User: The target is a cold-shock DNA-binding protein from Alphaproteobacteria.

Target sequence: MHTGNVVWFDTRRGFGFIRPDEGADIFVHRTALERAGLATLQPDQIVFFDVEMRDGAPTATDLTALN

Starting minibinder: NNEEEEEEEEEEEIRKYLRRFVEAMMKIAEELLKDGDYDEDIREFLKSLIRFLKFLVRNNNFSYSFLKDVLEEMAEDDEEDKEILELIFEEAEN

Predicted structure:
Amino acid sequence: MHTGNVVWFDTRRGFGFIRPDEGADIFVHRTALERAGLATLQPDQIVFFDVEMRDGAPTATDLTALN
Amino acid sequence: NNEEEEEEEEEEEIRKYLRRFVEAMMKIAEELLKDGDYDEDIREFLKSLIRFLKFLVRNNNFSYSFLKDVLEEMAEDDEEDKEILELIFEEAEN
């Protein structure tokens, strides 16, 4: 489990990035939000997540957002 | 093991090609954002595209299918986004 801040999320295009406390930025897709019951993410929002490699790209899963 | 070494060399060559392709797309997108006379909606699309392409350059382990899937989803609901994306994609191939 990892912690980070949302860099940016494009609600219209359905993707964005999370900057973890350690390491490189992590890709996040709207499907991860849908599974977590979230409509969108806001810049600087604190999130908890796991990282899976999706076709070679580090991708966020099991997303949990703080209010 | 010769088979493992051959697979590693092929994967590395594919990654080099994809990196060069992504870098070309990013350069074209940056030029369009800088010099293009686009409205704010298209400018926001270009900014999102550039951010994604920068992510891929820094994460030099992505596949062509990942690139294509995200690009197609990024533009799927807007014809102007599709047209700009196709332009960038085709220019990067040349």
């Amino acid at each position: 489990m990892h912690t980070g801040n949302v860099v940016w999320f494009d609600t219209r295009r359905g993707f964005g990035f999370i900057r973890p406390d350690e390491g490189a930025d992590i890709f996040v897709h709207r499907t991860a939000l849908e599974r977590a019951g979230l409509a969108t993410l806001q810049p600087d929002q604190i999130v908890f997540f796991d990282v899976e490699m999706r076709d070679g790209a580090p991708t966020a899963t099991d997303l949990t957002a703080l209010n | 093991n010769n088979e493992e070494e051959e697979e590693e060399e092929e994967e590395e060559e594919i990654r080099k090609y994809l990196r060069r392709f992504v870098e070309a797309m990013m350069k074209i997108a940056e030029e369009l954002l800088k010099d293009g006379d686009y409205d704010e909606d298209i400018r926001e699309f270009l900014k999102s595209l550039i951010r994604f392409l920068k992510f891929l350059v820094r994460n030099n382990n992505f596949s062509y299918s990942f690139l294509k899937d995200v690009l197609e989803e990024m533009a799927e609901d807007d014809e102007e986004d599709k047209e700009i994306l196709e332009l960038i994609f085709e220019e990067a191939e040349n």

All structures and binding effects here are computed predictions, not measurements.

The first design is F45A/F52E. In the binder's second helix, F45 packs on target R13, and F52 on target F15, F17 and F27. Does the pair sacrifice predicted binding strength?

Advisor: Yes, severely, and no reliable complex emerges. Alanine removes packing while glutamate brings charge to an aromatic patch. Either could be responsible, and the start remains the running best.

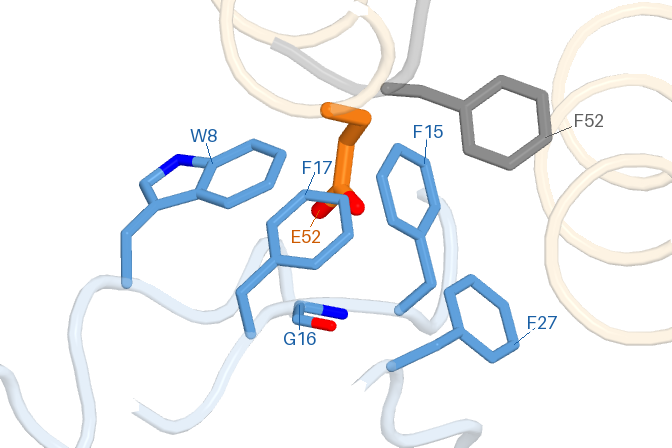
F52E overlaid on the earlier pose near target F15, F17 and F27, with the old side chain gray, the new one orange and target residues blue. Each close-up shows one of several predicted models, with close polar atoms joined by dashes; the discussion ignores those that don't recur across predictions.

User: Binder E73, in the third helix, hydrogen-bonds to target H29. Which way does predicted affinity move with E73S?

Advisor: It stays about where it is. Serine also bonds to H29, so a small polar group seems sufficient. The substitution is not kept.

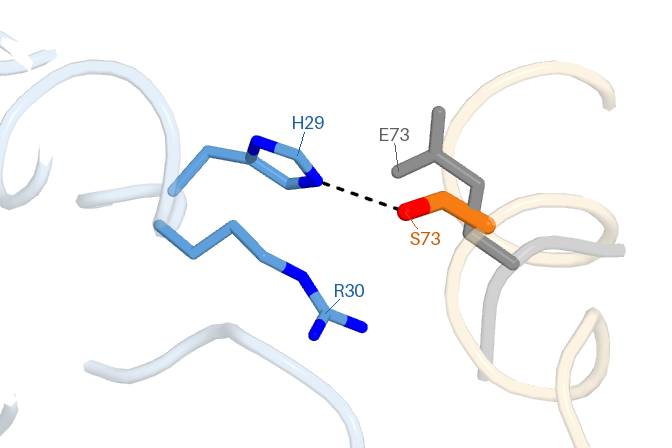
E73S beside target H29 and R30.

User: Binder S48, in the second helix, hydrogen-bonds to target D10. Does S48M impair binding?

Advisor: Yes, predicted binding falls sharply, with no dependable pose. Methionine cannot replace the hydroxyl's bond and probably crowds a tight spot.

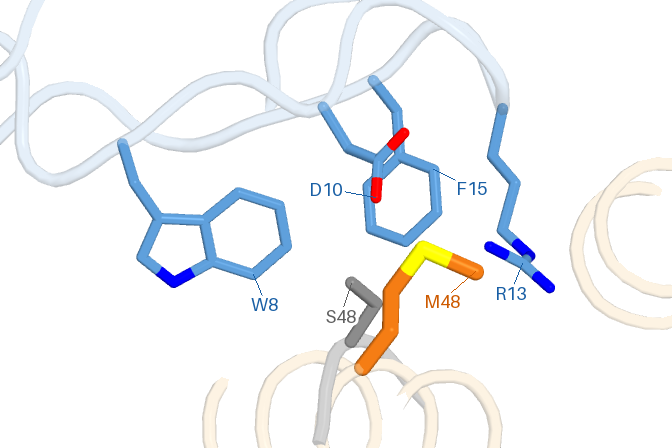
S48M near target W8, D10, R13 and F15.

User: Binder M74, in the third helix, lies against target R13 and F15. In which direction does M74E push binding?

Advisor: Downward in the prediction, and the binder's placement becomes uncertain. Glutamate might pair with arginine, but a charge is probably a poor replacement for sulfur and hydrocarbon against the F15 ring.

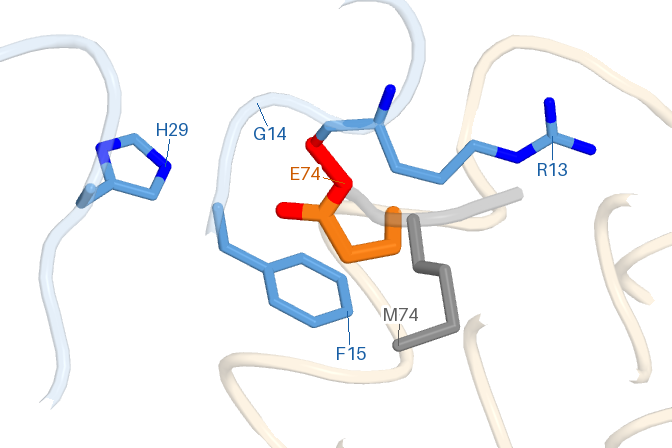
M74E near target R13, F15 and H29.

User: Binder F55, in the second helix, contacts target F17, D25, F27, A57 and P58. How would F55W change engagement?

Advisor: It greatly strengthens predicted engagement. Tryptophan keeps those contacts and adds a hydrogen bond to the backbone of target D25. The indole likely suits this site by combining a broad ring with an NH donor. This becomes the running best.

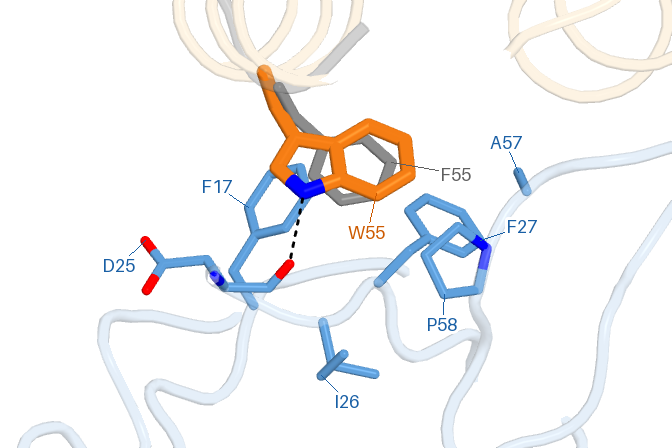
F55W among target F17, D25, F27, A57 and P58.

User: In the running best's third helix, S65 hydrogen-bonds to target D55, while E73 bonds to target H29 and forms a salt bridge with target R54. Is S65K/E73S expected to keep, gain or lose binding?

Advisor: It is likely to gain. K65 packs against target D55 and forms a salt bridge with it, while S73 retains H29 but gives up R54. Binder S63 also gains packing and a backbone-to-backbone bond with D55. The new charge pair is a plausible explanation, since E73S was neutral earlier, but S65K is not tested alone. Both substitutions join the running best.

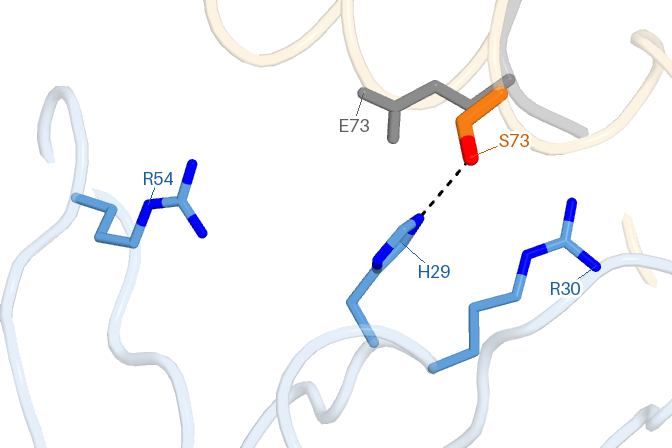
E73S near target H29, R30 and R54.

User: Binder F52 now rests on target F15 and F27. Does F52W sacrifice binding strength?

Advisor: Yes, the predicted loss is large. Tryptophan touches the same residues, so the contacts do not explain it. The bigger ring may simply fit badly.

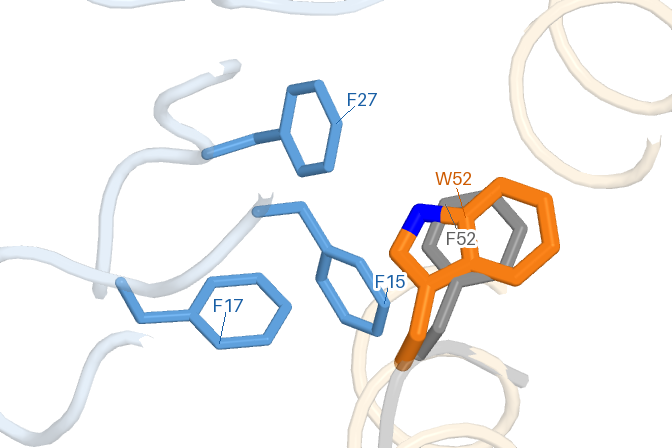
F52W against target F15, F17 and F27.

User: Binder F45 packs on target R13. Which way does affinity move with F45R?

Advisor: Steeply downward in the model, leaving no trustworthy pose. Arginine puts positive charge near target R12 and R13, so repulsion is a likely cause.

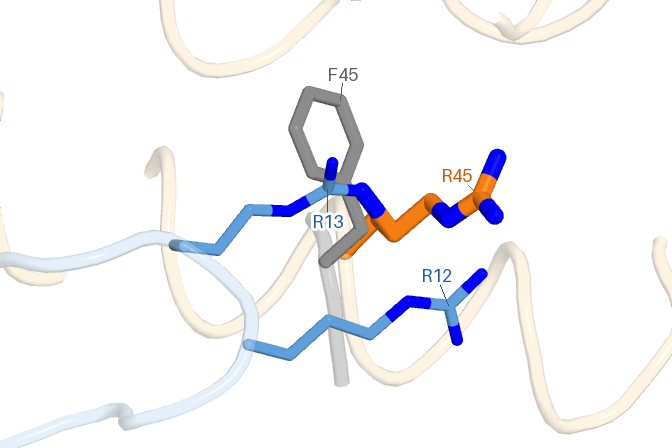
F45R near target R12 and R13.

User: Does F45M, at that same contact with target R13, impair binding?

Advisor: No, predicted binding is essentially intact. Methionine still packs on R13, suggesting that a sizeable nonpolar chain serves without a ring. Elsewhere, binder D41 gains a salt bridge to R13, binder S48 packs on target D10, and binder D77 loses its bridge to target R30. The running best keeps F45.

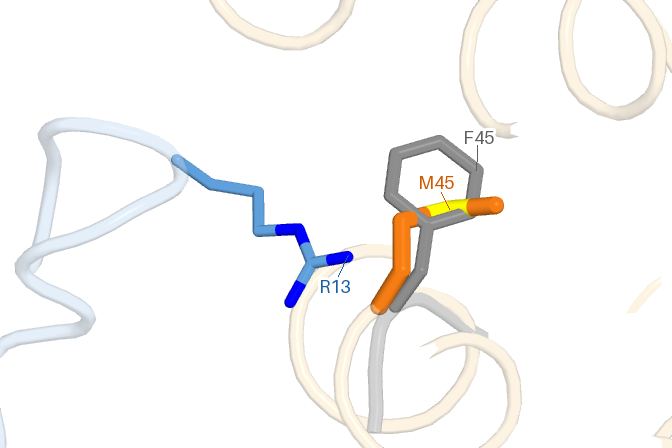
F45M beside target R13.

User: Back at binder M74, which touches target R13 and F15, in which direction does M74F push binding?

Advisor: Strongly downward, by prediction. Phenylalanine keeps F15 but loses R13. Given the glutamate result too, this site seems to need a chain that is both nonpolar and flexible.

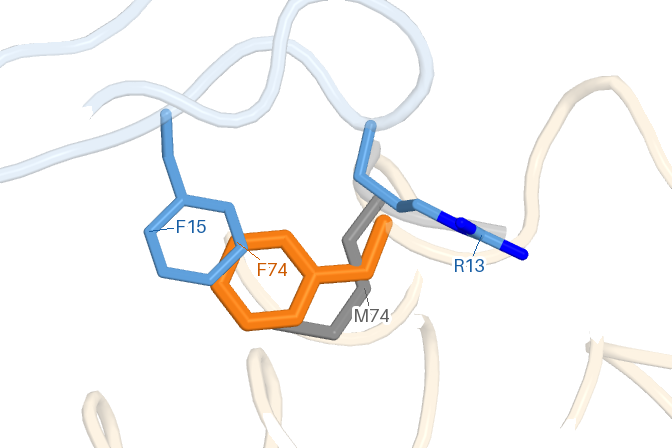
M74F beside target R13 and F15.

User: Binder loop residue F62 only grazes target D55 and G56. How would F62T change engagement?

Advisor: Modelled engagement hardly changes. Threonine brushes the same residues and target A57, so the ring probably contributes little. The design is not adopted.

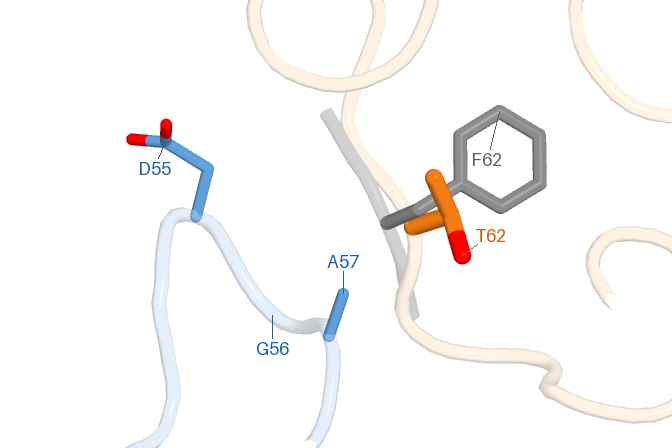
F62T near target D55, G56 and A57.

User: Binder D41, in the second helix, has a salt bridge to target R12 and a backbone hydrogen bond with target R13. Should D41E keep, gain or lose binding?

Advisor: It is predicted to keep it. Both interactions persist, suggesting that either acid can reach this target loop. The running best retains D41.

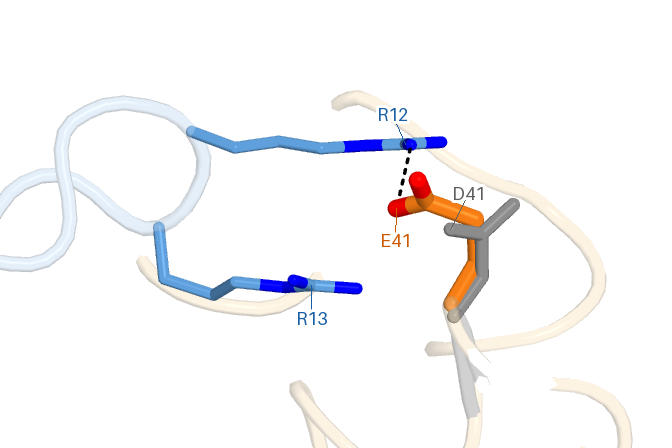
D41E beside target R12 and R13.

User: Binder F66, in the third helix, packs on target F27 and A57, and binder loop residue D77 pairs with target R30. Does F66R/D77N sacrifice binding strength?

Advisor: Yes, the computed drop is large, and no credible pose remains. Arginine brings charge into a nonpolar contact, and asparagine removes a salt bridge's negative partner. Their effects cannot be separated here.

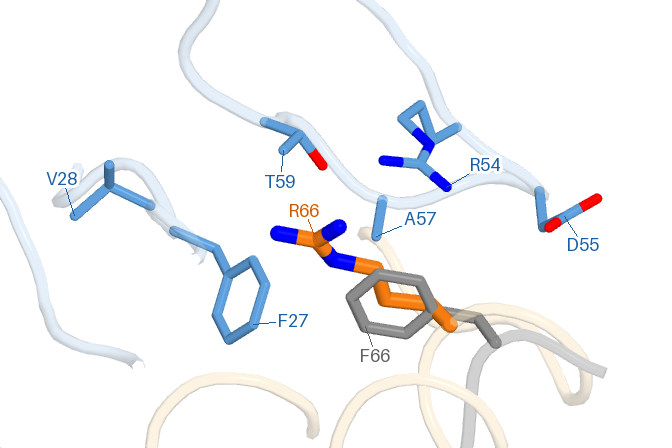
F66R overlaid on the earlier pose near target F27, R54, D55 and A57.

User: Returning to binder F52, against target F15 and F27, which way does affinity move with F52L?

Advisor: Upward, the prediction says. Leucine keeps both contacts, and binder F66 gains packing on target D55. With tryptophan faring so poorly here, a compact hydrophobic chain may let the helices settle better. This is the new running best.

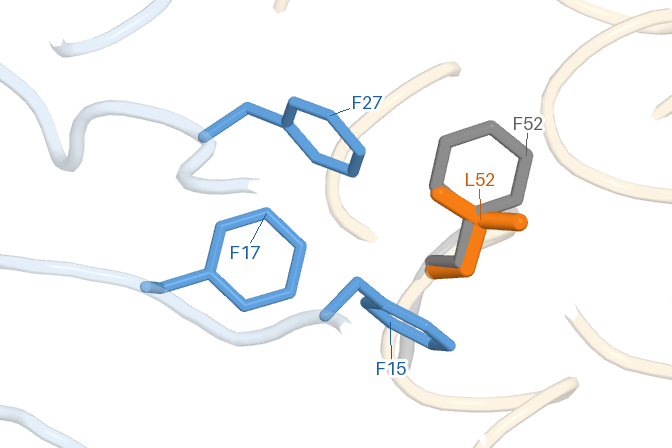
F52L against target F15, F17 and F27.

User: Binder E3, in the first helix, has no lasting contact with the target. Does E3G impair binding?

Advisor: No, predicted binding is about the same. Glycine makes no steady contact either, as expected away from the interface. It is not carried forward.

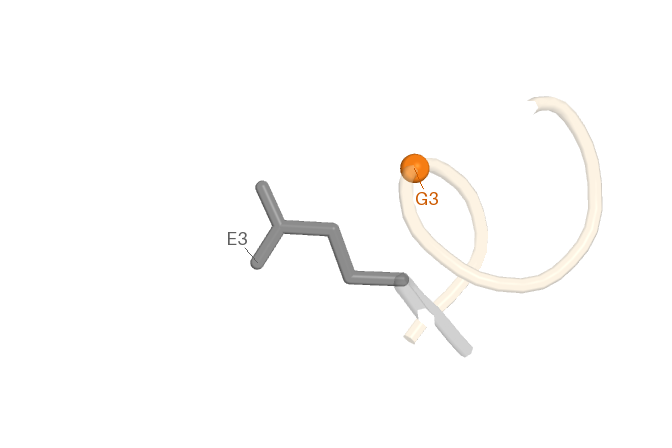
E3G, with no target residue close enough to draw.

User: Binder L52 packs on target F15 and F27, and binder loop residue N61 skims target D55 and G56. In which direction does L52F/N61I push binding?

Advisor: Neither way appreciably, in the model. F52 keeps the same partners and I61 packs on target A57, while binder S63 and K65 lose their hydrogen bonds and salt bridge to target D55. Isoleucine might offset the loss of leucine's advantage, but it is not tested alone. The running best stands.

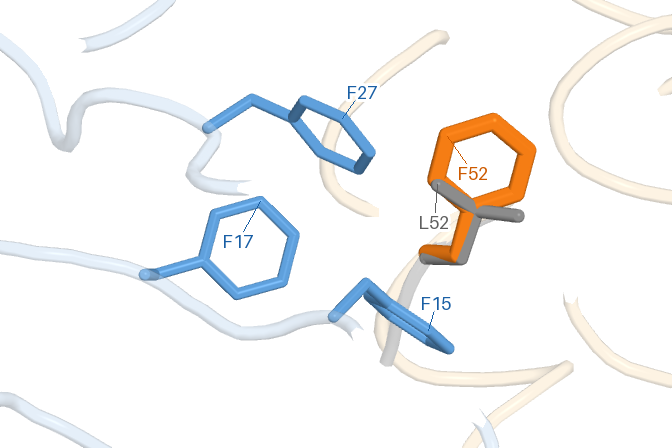
L52F against target F15, F17 and F27.

User: Binder F66 now contacts target F27, D55 and A57. How would F66M change engagement?

Advisor: It greatly weakens predicted engagement. Methionine reaches F27 and A57 but not D55. Nonpolar character alone appears insufficient, and the broad, flat ring probably matters.

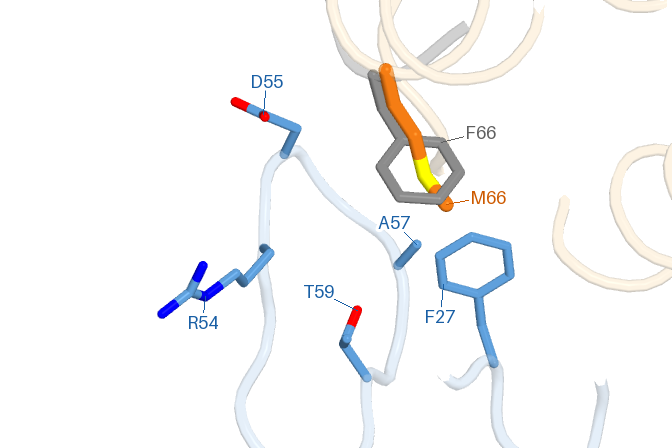
F66M near target F27, D55 and A57.

User: Binder W55 covers target F17, D25, F27, A57 and P58 and bonds to the D25 backbone. Is W55I expected to keep, gain or lose binding?

Advisor: It is expected to lose a great deal. Isoleucine touches only F17, apparently too small to span the site. Binder N59 picks up a bond to the D25 backbone, but binder S48 and S63 lose packing on target F15 and D55, respectively.

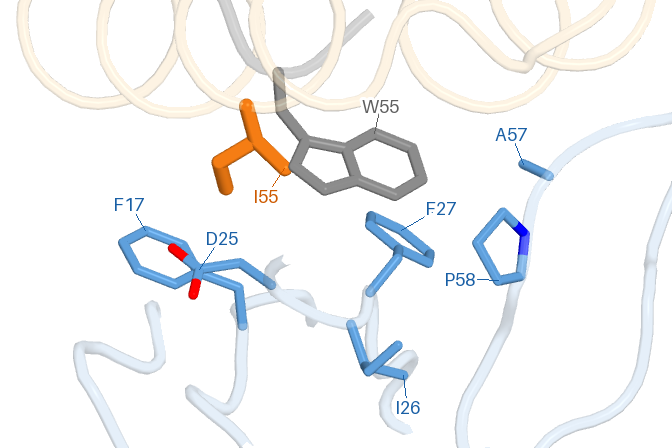
W55I among target F17, D25, F27, A57 and P58.

User: Binder loop residue N59 lightly touches target P58. Does N59T sacrifice binding strength?

Advisor: Yes, predicted strength declines. Threonine makes no steady target contact. Binder N61 gains packing on target A57, but target D55 loses its backbone-to-backbone bond with binder S63, its salt bridge with K65 and its packing with F66. Asparagine may help shape the loop that positions these residues.

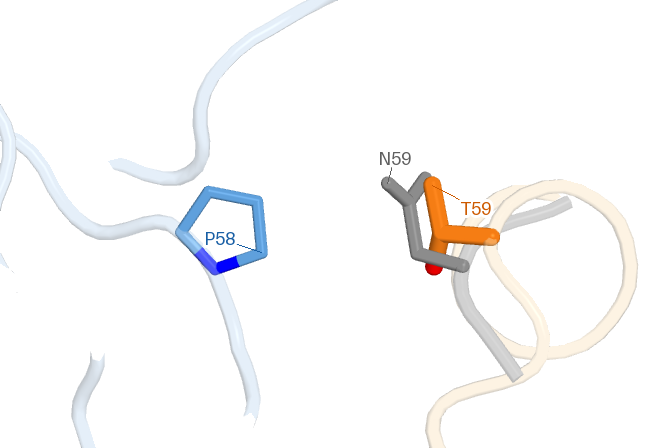
N59T near target P58.

User: Which design is best overall, and what does this target want?

Advisor: The best carries F52L/F55W/S65K/E73S. It is predicted to bind far better than the start, with a confidently modelled interface.

Final sequence: NNEEEEEEEEEEEIRKYLRRFVEAMMKIAEELLKDGDYDEDIREFLKSLIRLLKWLVRNNNFSYKFLKDVLESMAEDDEEDKEILELIFEEAEN

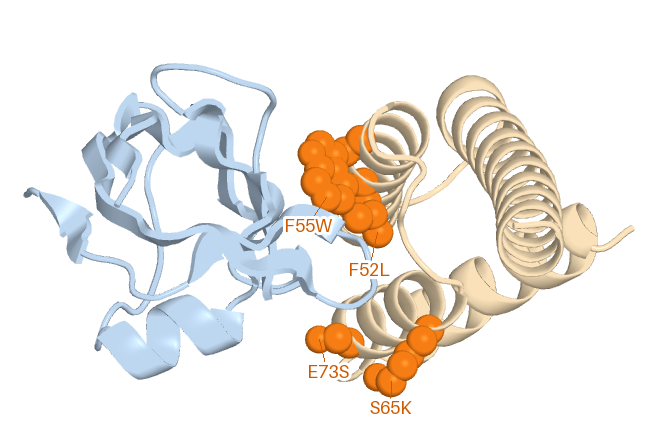
The final complex, with the target pale blue, the binder pale orange and side chains that differ from the start as orange spheres.

The predictions favor closely fitted nonpolar side chains over the target's aromatic face of F15, F17 and F27. On the binder, that means tryptophan at 55, which also bonds to the target's D25 backbone, compact leucine at 52, phenylalanine at 66 and flexible methionine at 74. Position 45 accepts phenylalanine or methionine against target R13.

Around this core, they favor serine at binder 48 for target D10, either acid at 41 for target R12, and serine or glutamate at 73 for target H29. The best design also engages target D55 through binder S63 and K65, with N59 possibly supporting the loop.

The changes to avoid are positive charge at binder 45, charge in the nonpolar core, methionine at 48 or 66, tryptophan at 52, phenylalanine at 74, a small side chain at 55 and threonine at 59.